Side-chain edits to a minibinder designed against ketosteroid isomerase

Target, ketosteroid isomerase: MTREEMDELFERHCAAEAANDVDAIMDTLAEDVEHDAVGDPQGTLRDPAAIAQRYRDLFDAISEDKMETVHRYYGEDFFVDESHWYGRATGTFLGIPGGNRPIDFRILHVCEIRDDKISRENVWLDTAAIMQQLTAPA

Starting binder, 66 residues: SDEEDELAAVLAYYMARNAGSESDAEDRLLARFSPEQLDRLLARLERQMPPEEFEPRRARIERFMQ

Structure prediction before any mutation:
Amino acid sequence: MTREEMDELFERHCAAEAANDVDAIMDTLAEDVEHDAVGDPQGTLRDPAAIAQRYRDLFDAISEDKMETVHRYYGEDFFVDESHWYGRATGTFLGIPGGNRPIDFRILHVCEIRDDKISRENVWLDTAAIMQQLTAPA
Amino acid sequence: SDEEDELAAVLAYYMARNAGSESDAEDRLLARFSPEQLDRLLARLERQMPPEEFEPRRARIERFMQ
Repeated sequence: MTREEMDELFERHCAAEAANDVDAIMDTLAEDVEHDAVGDPQGTLRDPAAIAQRYRDLFDAISEDKMETVHRYYGEDFFVDESHWYGRATGTFLGIPGGNRPIDFRILHVCEIRDDKISRENVWLDTAAIMQQLTAPA
Repeated sequence: SDEEDELAAVLAYYMARNAGSESDAEDRLLARFSPEQLDRLLARLERQMPPEEFEPRRARIERFMQ
């Protein structure tokens, strides 16, 4: 894929996430995708039903206002997207009650590409910043 | 290059903000780094985390410098 094609794929994936559209998210992923949310106790998921449930659980925990790309790095068959996420913790997030608090944090996506789909997605959150925001006095 | 330096800095940031977590995502990305990128990553991590968190990560990263 060209850099422009990788951008279009990732932007479609992110738009689906912002819309909480699990089916549209899964359409950007390979059928045999490996999905790793760093720090998630379930580890890397490969079952499409389990991956879809991971997204549904995420959407129960947080609500996105926007996500802005800071920079994107490209290899031949992968990219790394550095972004800043803004929204609210509308449910329990990272095991902490969210209290409908606004939160913002840096997020990193490392995505491998095969056959015009994301074949492996690794997502890194700024966990320390999130926990600090969620545990701060109201 | 500047881009390589930025990537190492970004990865160091997230590794430091997820101290104590391990992921095969690190292994996949580290395997793509040159020895020079790994040296820069190690230098940045040492400055960004306490020694007890740094040492296990140093040992892991050095395995990729073979």

The site lies mostly on the target's β-strands. It combines hydrophobic and aromatic residues (Tyr73, Phe78, Val80, Leu108, Val110, Trp124) with acidic ones (Glu34, Asp36, Asp77, Glu82, Glu112, Asp126) and the basic Arg106 and Arg120. The binder covers it with its first two helices and the loop between them.

All structures and outcomes here are computed predictions, untested by experiment. Each round edits the parent, meaning the best design so far. Edited residues belong to the binder, and their contact partners to the target.

1. Val10→Thr and Asn18→Phe alter helix 1, where Val10 rests on target Glu82 and Leu108, and Asn18 hydrogen-bonds to Thr127 and the Leu125 backbone. The binder bearing both is predicted to hold the target far better than the parent, and replaces it. Thr10 hydrogen-bonds to Glu82, while Phe18 lies against Val38, Gly39 and Trp124. A hydroxyl plausibly suits the carboxylate, and a ring the nonpolar patch, but their contributions are not separated.

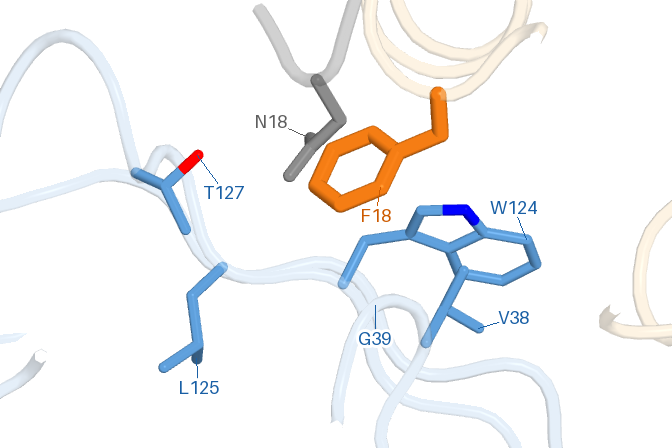
Asn18→Phe, with the old side chain gray, the new one orange, and target Val38, Gly39, Trp124, Leu125 and Thr127 blue. Throughout, dashed lines are the polar contacts of just the one model drawn; some don't hold up in repeat predictions, and the text doesn't count them.

2. Tyr13→His is paired with Gln37→Ala in helix 3. Tyr13 lies against target Arg106 and Asp126, hydrogen-bonding to the latter, and Gln37 hydrogen-bonds to Tyr73. Following these edits, the modelled complex shows greatly impaired binding. His13 only grazes Asp126 and Ala37 has no stable partner, although binder Arg17 gains a salt bridge to Asp126. Both shorter side chains appear to fall out of reach, and either could be responsible.

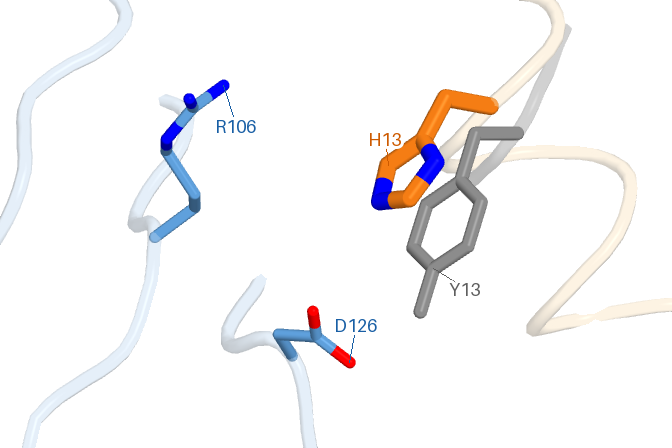
Tyr13→His beside target Arg106 and Asp126.

3. Tyr14→Arg and Arg32→Lys alter helices 1 and 2. Tyr14 contacts target Leu108 and Trp124 and hydrogen-bonds to the Arg106 backbone, while Arg32 rests on Phe78 and forms salt bridges with Asp77 and Glu112. Predicted binding goes down sharply. The variant cannot be placed reliably on the target, so its contacts are unknown. A charge on the hydrophobic patch is one possible cause, and lysine's shorter reach another.

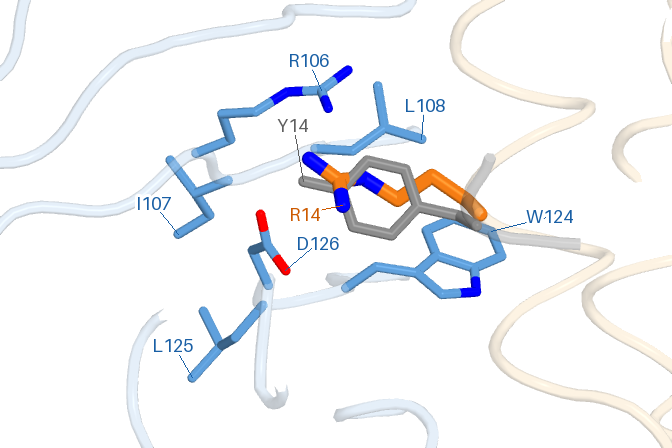
Tyr14→Arg laid onto the parent's pose, near target Arg106, Leu108 and Trp124.

4. Glu6→Arg reverses the charge of a helix 1 residue resting on target His71. The calculation suggests better binding, and the edit is carried forward. Arg6 also rests on His71, so the contacts do not explain the gain. A positive charge may simply suit this largely acidic site.

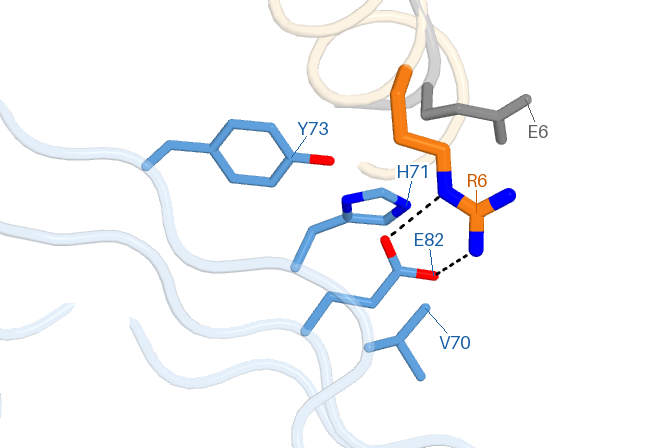
Glu6→Arg with target Val70, His71, Tyr73 and Glu82.

5. Tyr14→Trp accompanies Ala25→Glu in helix 2. In this parent, Tyr14 contacts target Leu108 and Trp124 and hydrogen-bonds to the Ile107 backbone, while Ala25 sits against Asn122 and Trp124. The variant is modelled as a severely compromised binder. Trp14 hydrogen-bonds to Glu82 and spreads across target residues 106–108 and 124–126. Glu25 bonds to Thr44 and Arg120 but presses against the like-charged Asp36. Binder Tyr13 loses its packing on Asp126 and binder Ser23 its bond to Asp36, suggesting that added bulk, repulsion or both disturb neighbouring contacts.

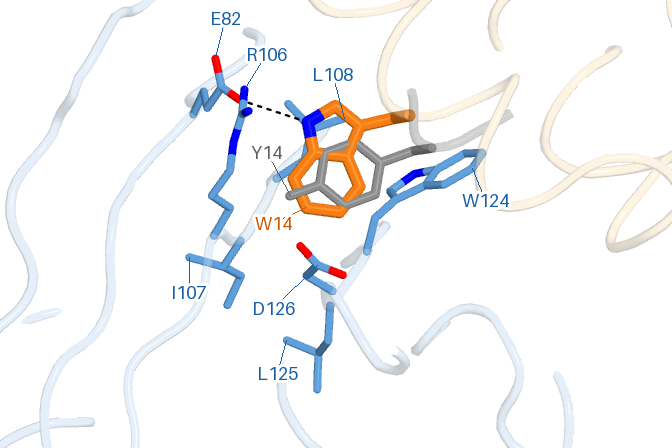
Tyr14→Trp among target Glu82, Arg106, Leu108, Trp124 and Asp126.

6. Arg28→Lys changes a helix 2 residue that forms salt bridges with target Glu34 and Glu112 while lying against Arg120. The binder bearing it is expected to hold the target less well than the parent. Lys28 loses both bridges yet stays beside the positive Arg120. Charge alone seems insufficient, probably because spanning two carboxylates takes arginine's long, forked side chain.

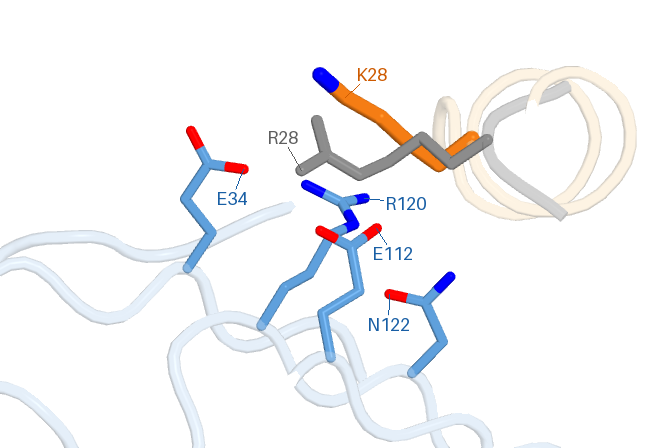
Arg28→Lys with target Glu34, Glu112, Arg120 and Asn122.

7. Ser21→Met enlarges a loop residue that only brushes target Val38 and Gly39. Following the edit, the complex shows impaired predicted binding. Met21 merely skims Gly39, and binder Ser23 loses contact with Val38. The greasy side chain may be left exposed, though these small changes offer no firm explanation.

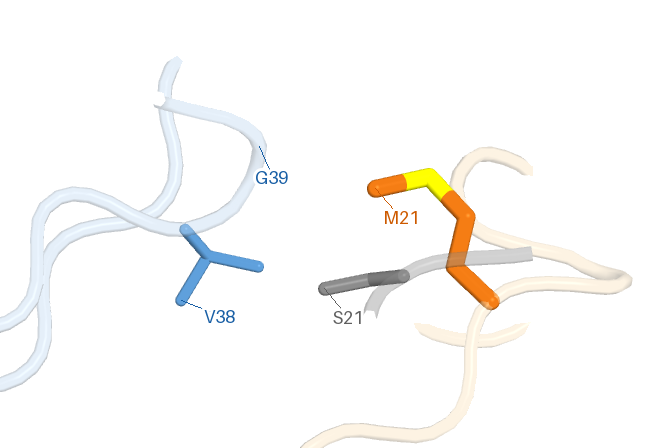
Ser21→Met near target Val38 and Gly39.

8. Tyr13→Asn and Phe18→Leu replace two rings in helix 1, the first touching target Arg106 and Asp126, the second Val38 and Trp124. Computed binding falls steeply. Leu18 keeps the same partners, whereas Asn13 scarcely reaches Arg106 and loses Asp126. Together with round 2, this suggests that tyrosine's ring and hydroxyl matter at position 13, although neither round isolates it.

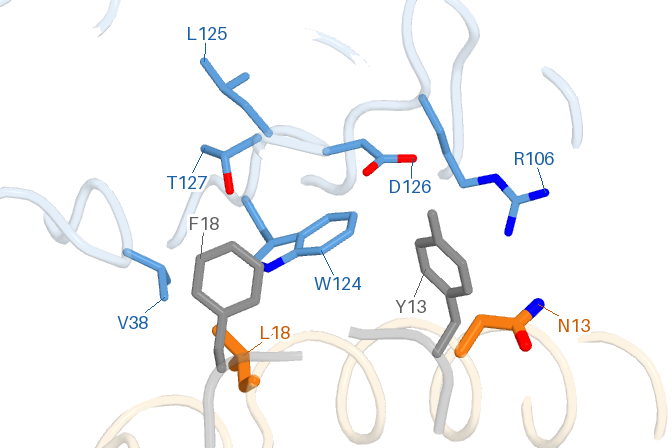
Tyr13→Asn and Phe18→Leu with target Val38, Arg106, Trp124 and Asp126.

9. Ser23→Asp alters a loop residue that hydrogen-bonds to target Asp36 and touches Val38. Modelling suggests much poorer binding. Asp23 sets a carboxylate beside Asp36, probably turning a hydrogen bond into repulsion. Nearby, binder Asp24 loses its salt bridge to target Arg120, and binder Ala25 its contact with Asn122.

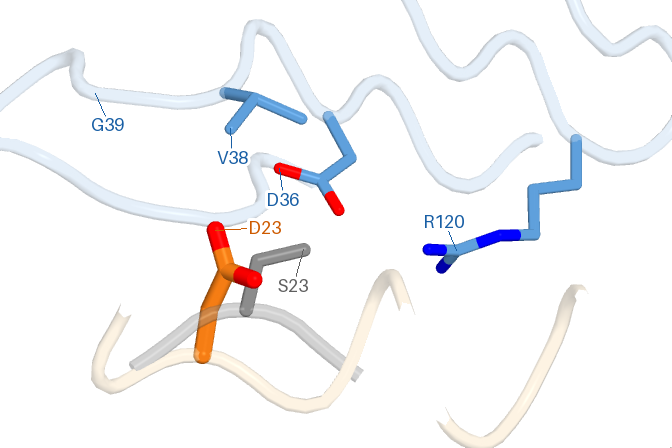
Ser23→Asp beside target Asp36, Val38, Gly39 and Arg120.

10. Phe18→Asn, a return to the starting residue, comes with Ser23→Thr. Phe18 lies on target Val38 and Trp124, and Ser23 bonds to Asp36. The variant behaves as a weaker binder in the model. Asn18 hardly meets Trp124 and does not recover its original hydrogen bonds, while Thr23 makes no lasting contact. Either the lost packing or the lost Asp36 bond could account for the decline.

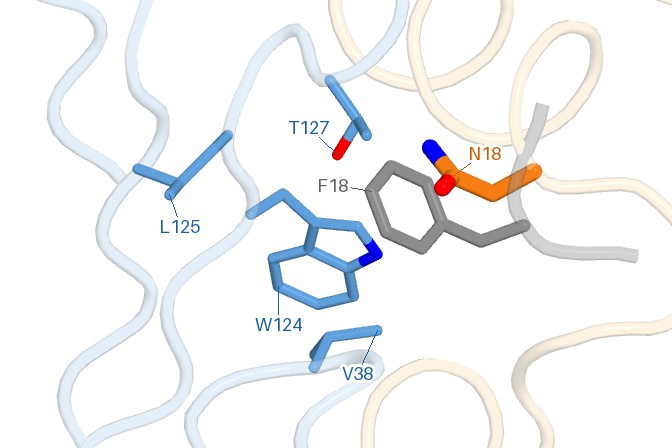
Phe18→Asn with target Val38, Trp124, Leu125 and Thr127.

11. Leu7→Phe enlarges a helix 1 residue seated on target Tyr73 and Val80. The binder bearing it is predicted to bind less well than the parent. Phe7 touches the same residues, so the contacts leave the loss unexplained. A rigid ring may fit this surface less comfortably than leucine.

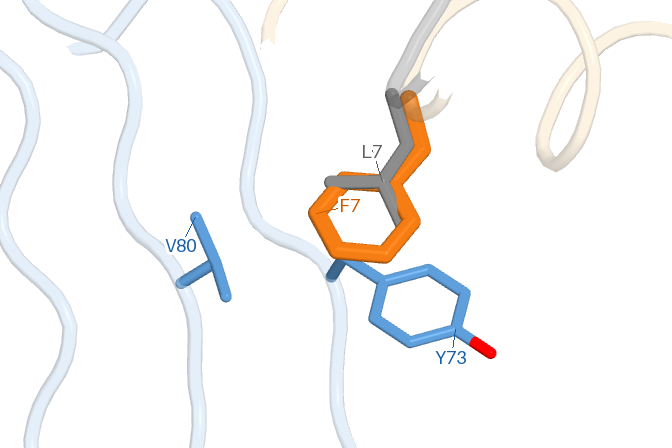
Leu7→Phe against target Tyr73 and Val80.

12. Leu7→Phe is now combined with Arg28→Ile. Leu7 sits on target Tyr73 and Val80, and Arg28 bridges Glu34 and Glu112. Following both edits, modelled binding is severely impaired. No dependable arrangement of the complex emerges. Since Leu7→Phe alone costs less, the additional harm probably comes from isoleucine, which cannot pair with either glutamate.

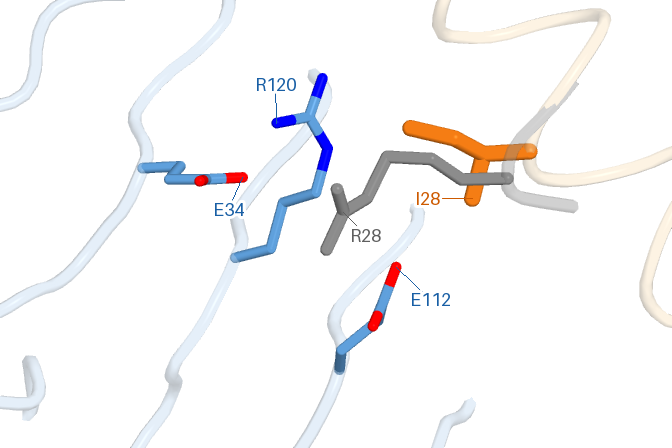
Arg28→Ile with target Glu34, Glu112 and Arg120.

13. Tyr14→Phe accompanies Phe33→Met in the loop after helix 2. Tyr14 contacts target Leu108 and Trp124 and bonds to the Ile107 backbone, while Phe33 lightly touches Phe78. Predicted binding goes up, and both edits enter the parent. Phe14 gives up the hydrogen bond but nestles among Arg106, Ile107, Leu108, Trp124 and Asp126, and Met33 has no steady partner. Set beside the arginine and tryptophan variants, this suggests that a compact, nonpolar ring suits position 14, though a contribution from Met33 cannot be excluded.

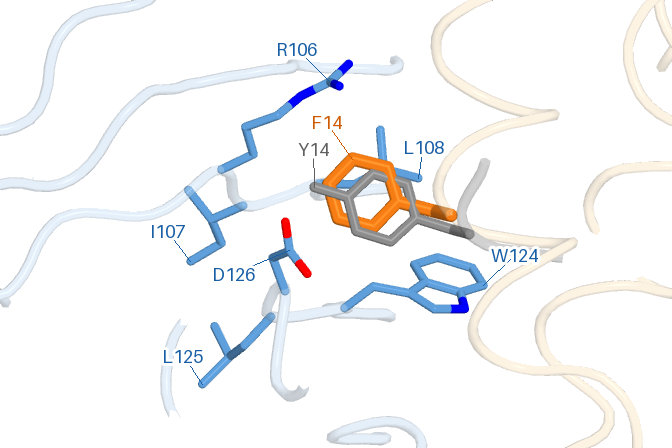
Tyr14→Phe among target Arg106, Ile107, Leu108, Trp124 and Asp126.

14. Arg32→Gly removes the side chain that bridges target Asp77 and Glu112 and lies on Phe78. The calculation points to far poorer binding. Gly32 retains only a glancing contact with Phe78, and binder Leu7 parts from Val80. The missing salt bridges are the likely cause, and glycine may also loosen the end of helix 2.

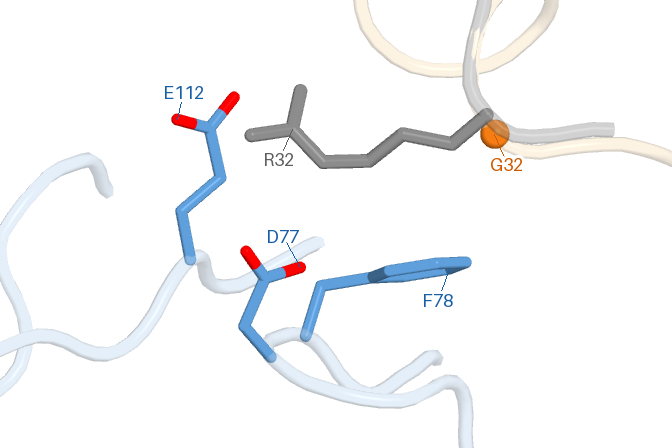
Arg32→Gly with target Asp77, Phe78 and Glu112.

15. Arg28→Ala shortens the residue paired with target Glu34 and Glu112. The variant is computed to be a much weaker binder. Ala28 still touches Arg120 but forms neither bridge, and binder Asp24 loses its own bridge to Arg120. Relieving the repulsion between the two arginines apparently cannot repay these losses.

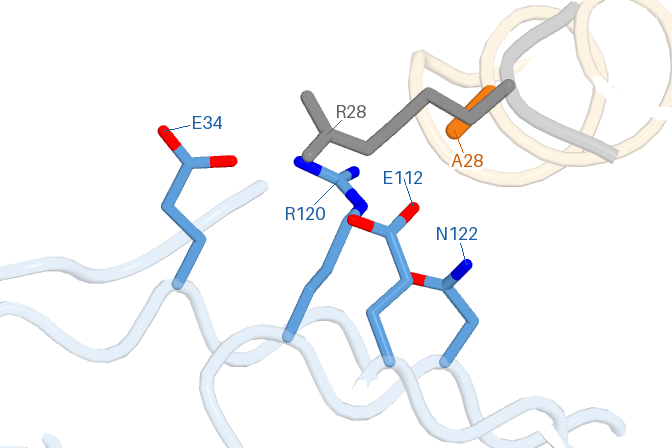
Arg28→Ala near target Glu34, Glu112, Arg120 and Asn122.

16. Glu4→Leu is paired with Ser23→Thr. Glu4, early in helix 1, has no persistent target contact, whereas Ser23 hydrogen-bonds to target Asp36. The binder bearing both is expected to bind more weakly than the parent. Neither new residue steadily engages the target. As in round 10, threonine misses Asp36 despite its hydroxyl, perhaps because branching reorients it, but an effect of Leu4 remains possible.

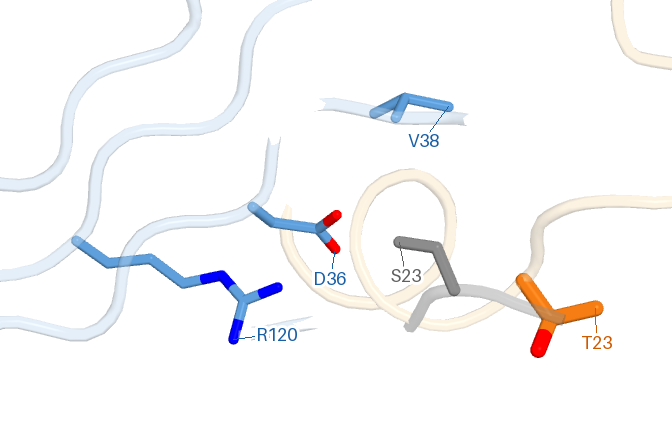
Ser23→Thr beside target Asp36, Val38 and Arg120.

17. Leu41→Val trims a helix 3 residue with no stable target contact. Following the edit, predicted binding is essentially unchanged, and the parent is retained. Val41 also lies away from the target, which probably explains the tolerance.

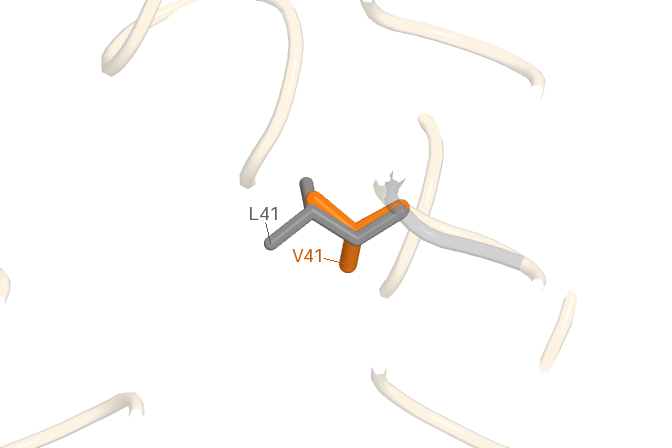
Leu41→Val, with no target residue close enough to draw.

The best design is that of round 13, which carries Glu6→Arg, Val10→Thr, Tyr14→Phe, Asn18→Phe and Phe33→Met. It has a confidently modelled interface and is predicted to bind far better than the starting design.

Final binder: SDEEDRLAATLAYFMARFAGSESDAEDRLLARMSPEQLDRLLARLERQMPPEEFEPRRARIERFMQ

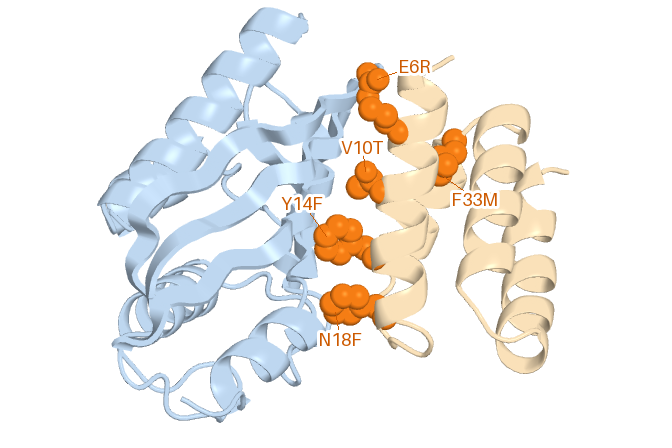
The final complex, with the target pale blue, the binder pale orange and side chains that differ from the start as orange spheres.

On binder helix 1, the predictions favor phenylalanine at 14 over target Leu108 and Trp124, phenylalanine at 18 against Val38 and Trp124, and leucine at 7 on Tyr73 and Val80. Around these they favor arginine at 6 beside His71, threonine at 10 bonded to Glu82, and tyrosine at 13 bonded to Asp126. In the loop and helix 2, they favor serine at 23 for Asp36, a small residue at 25, and arginines at 28 and 32 to bridge Glu34, Glu112 and Asp77. The preferences at 10, 13, 14, 18 and 25 rest on paired edits and are less certain.

The predictions disfavor shortening Arg28 or Arg32, introducing acids at 23 or 25, shrinking Tyr13, and placing phenylalanine at 7, methionine at 21, or arginine or tryptophan at 14. Even conservative swaps can forfeit a modelled bond, so a side chain's reach and shape appear to matter alongside its charge.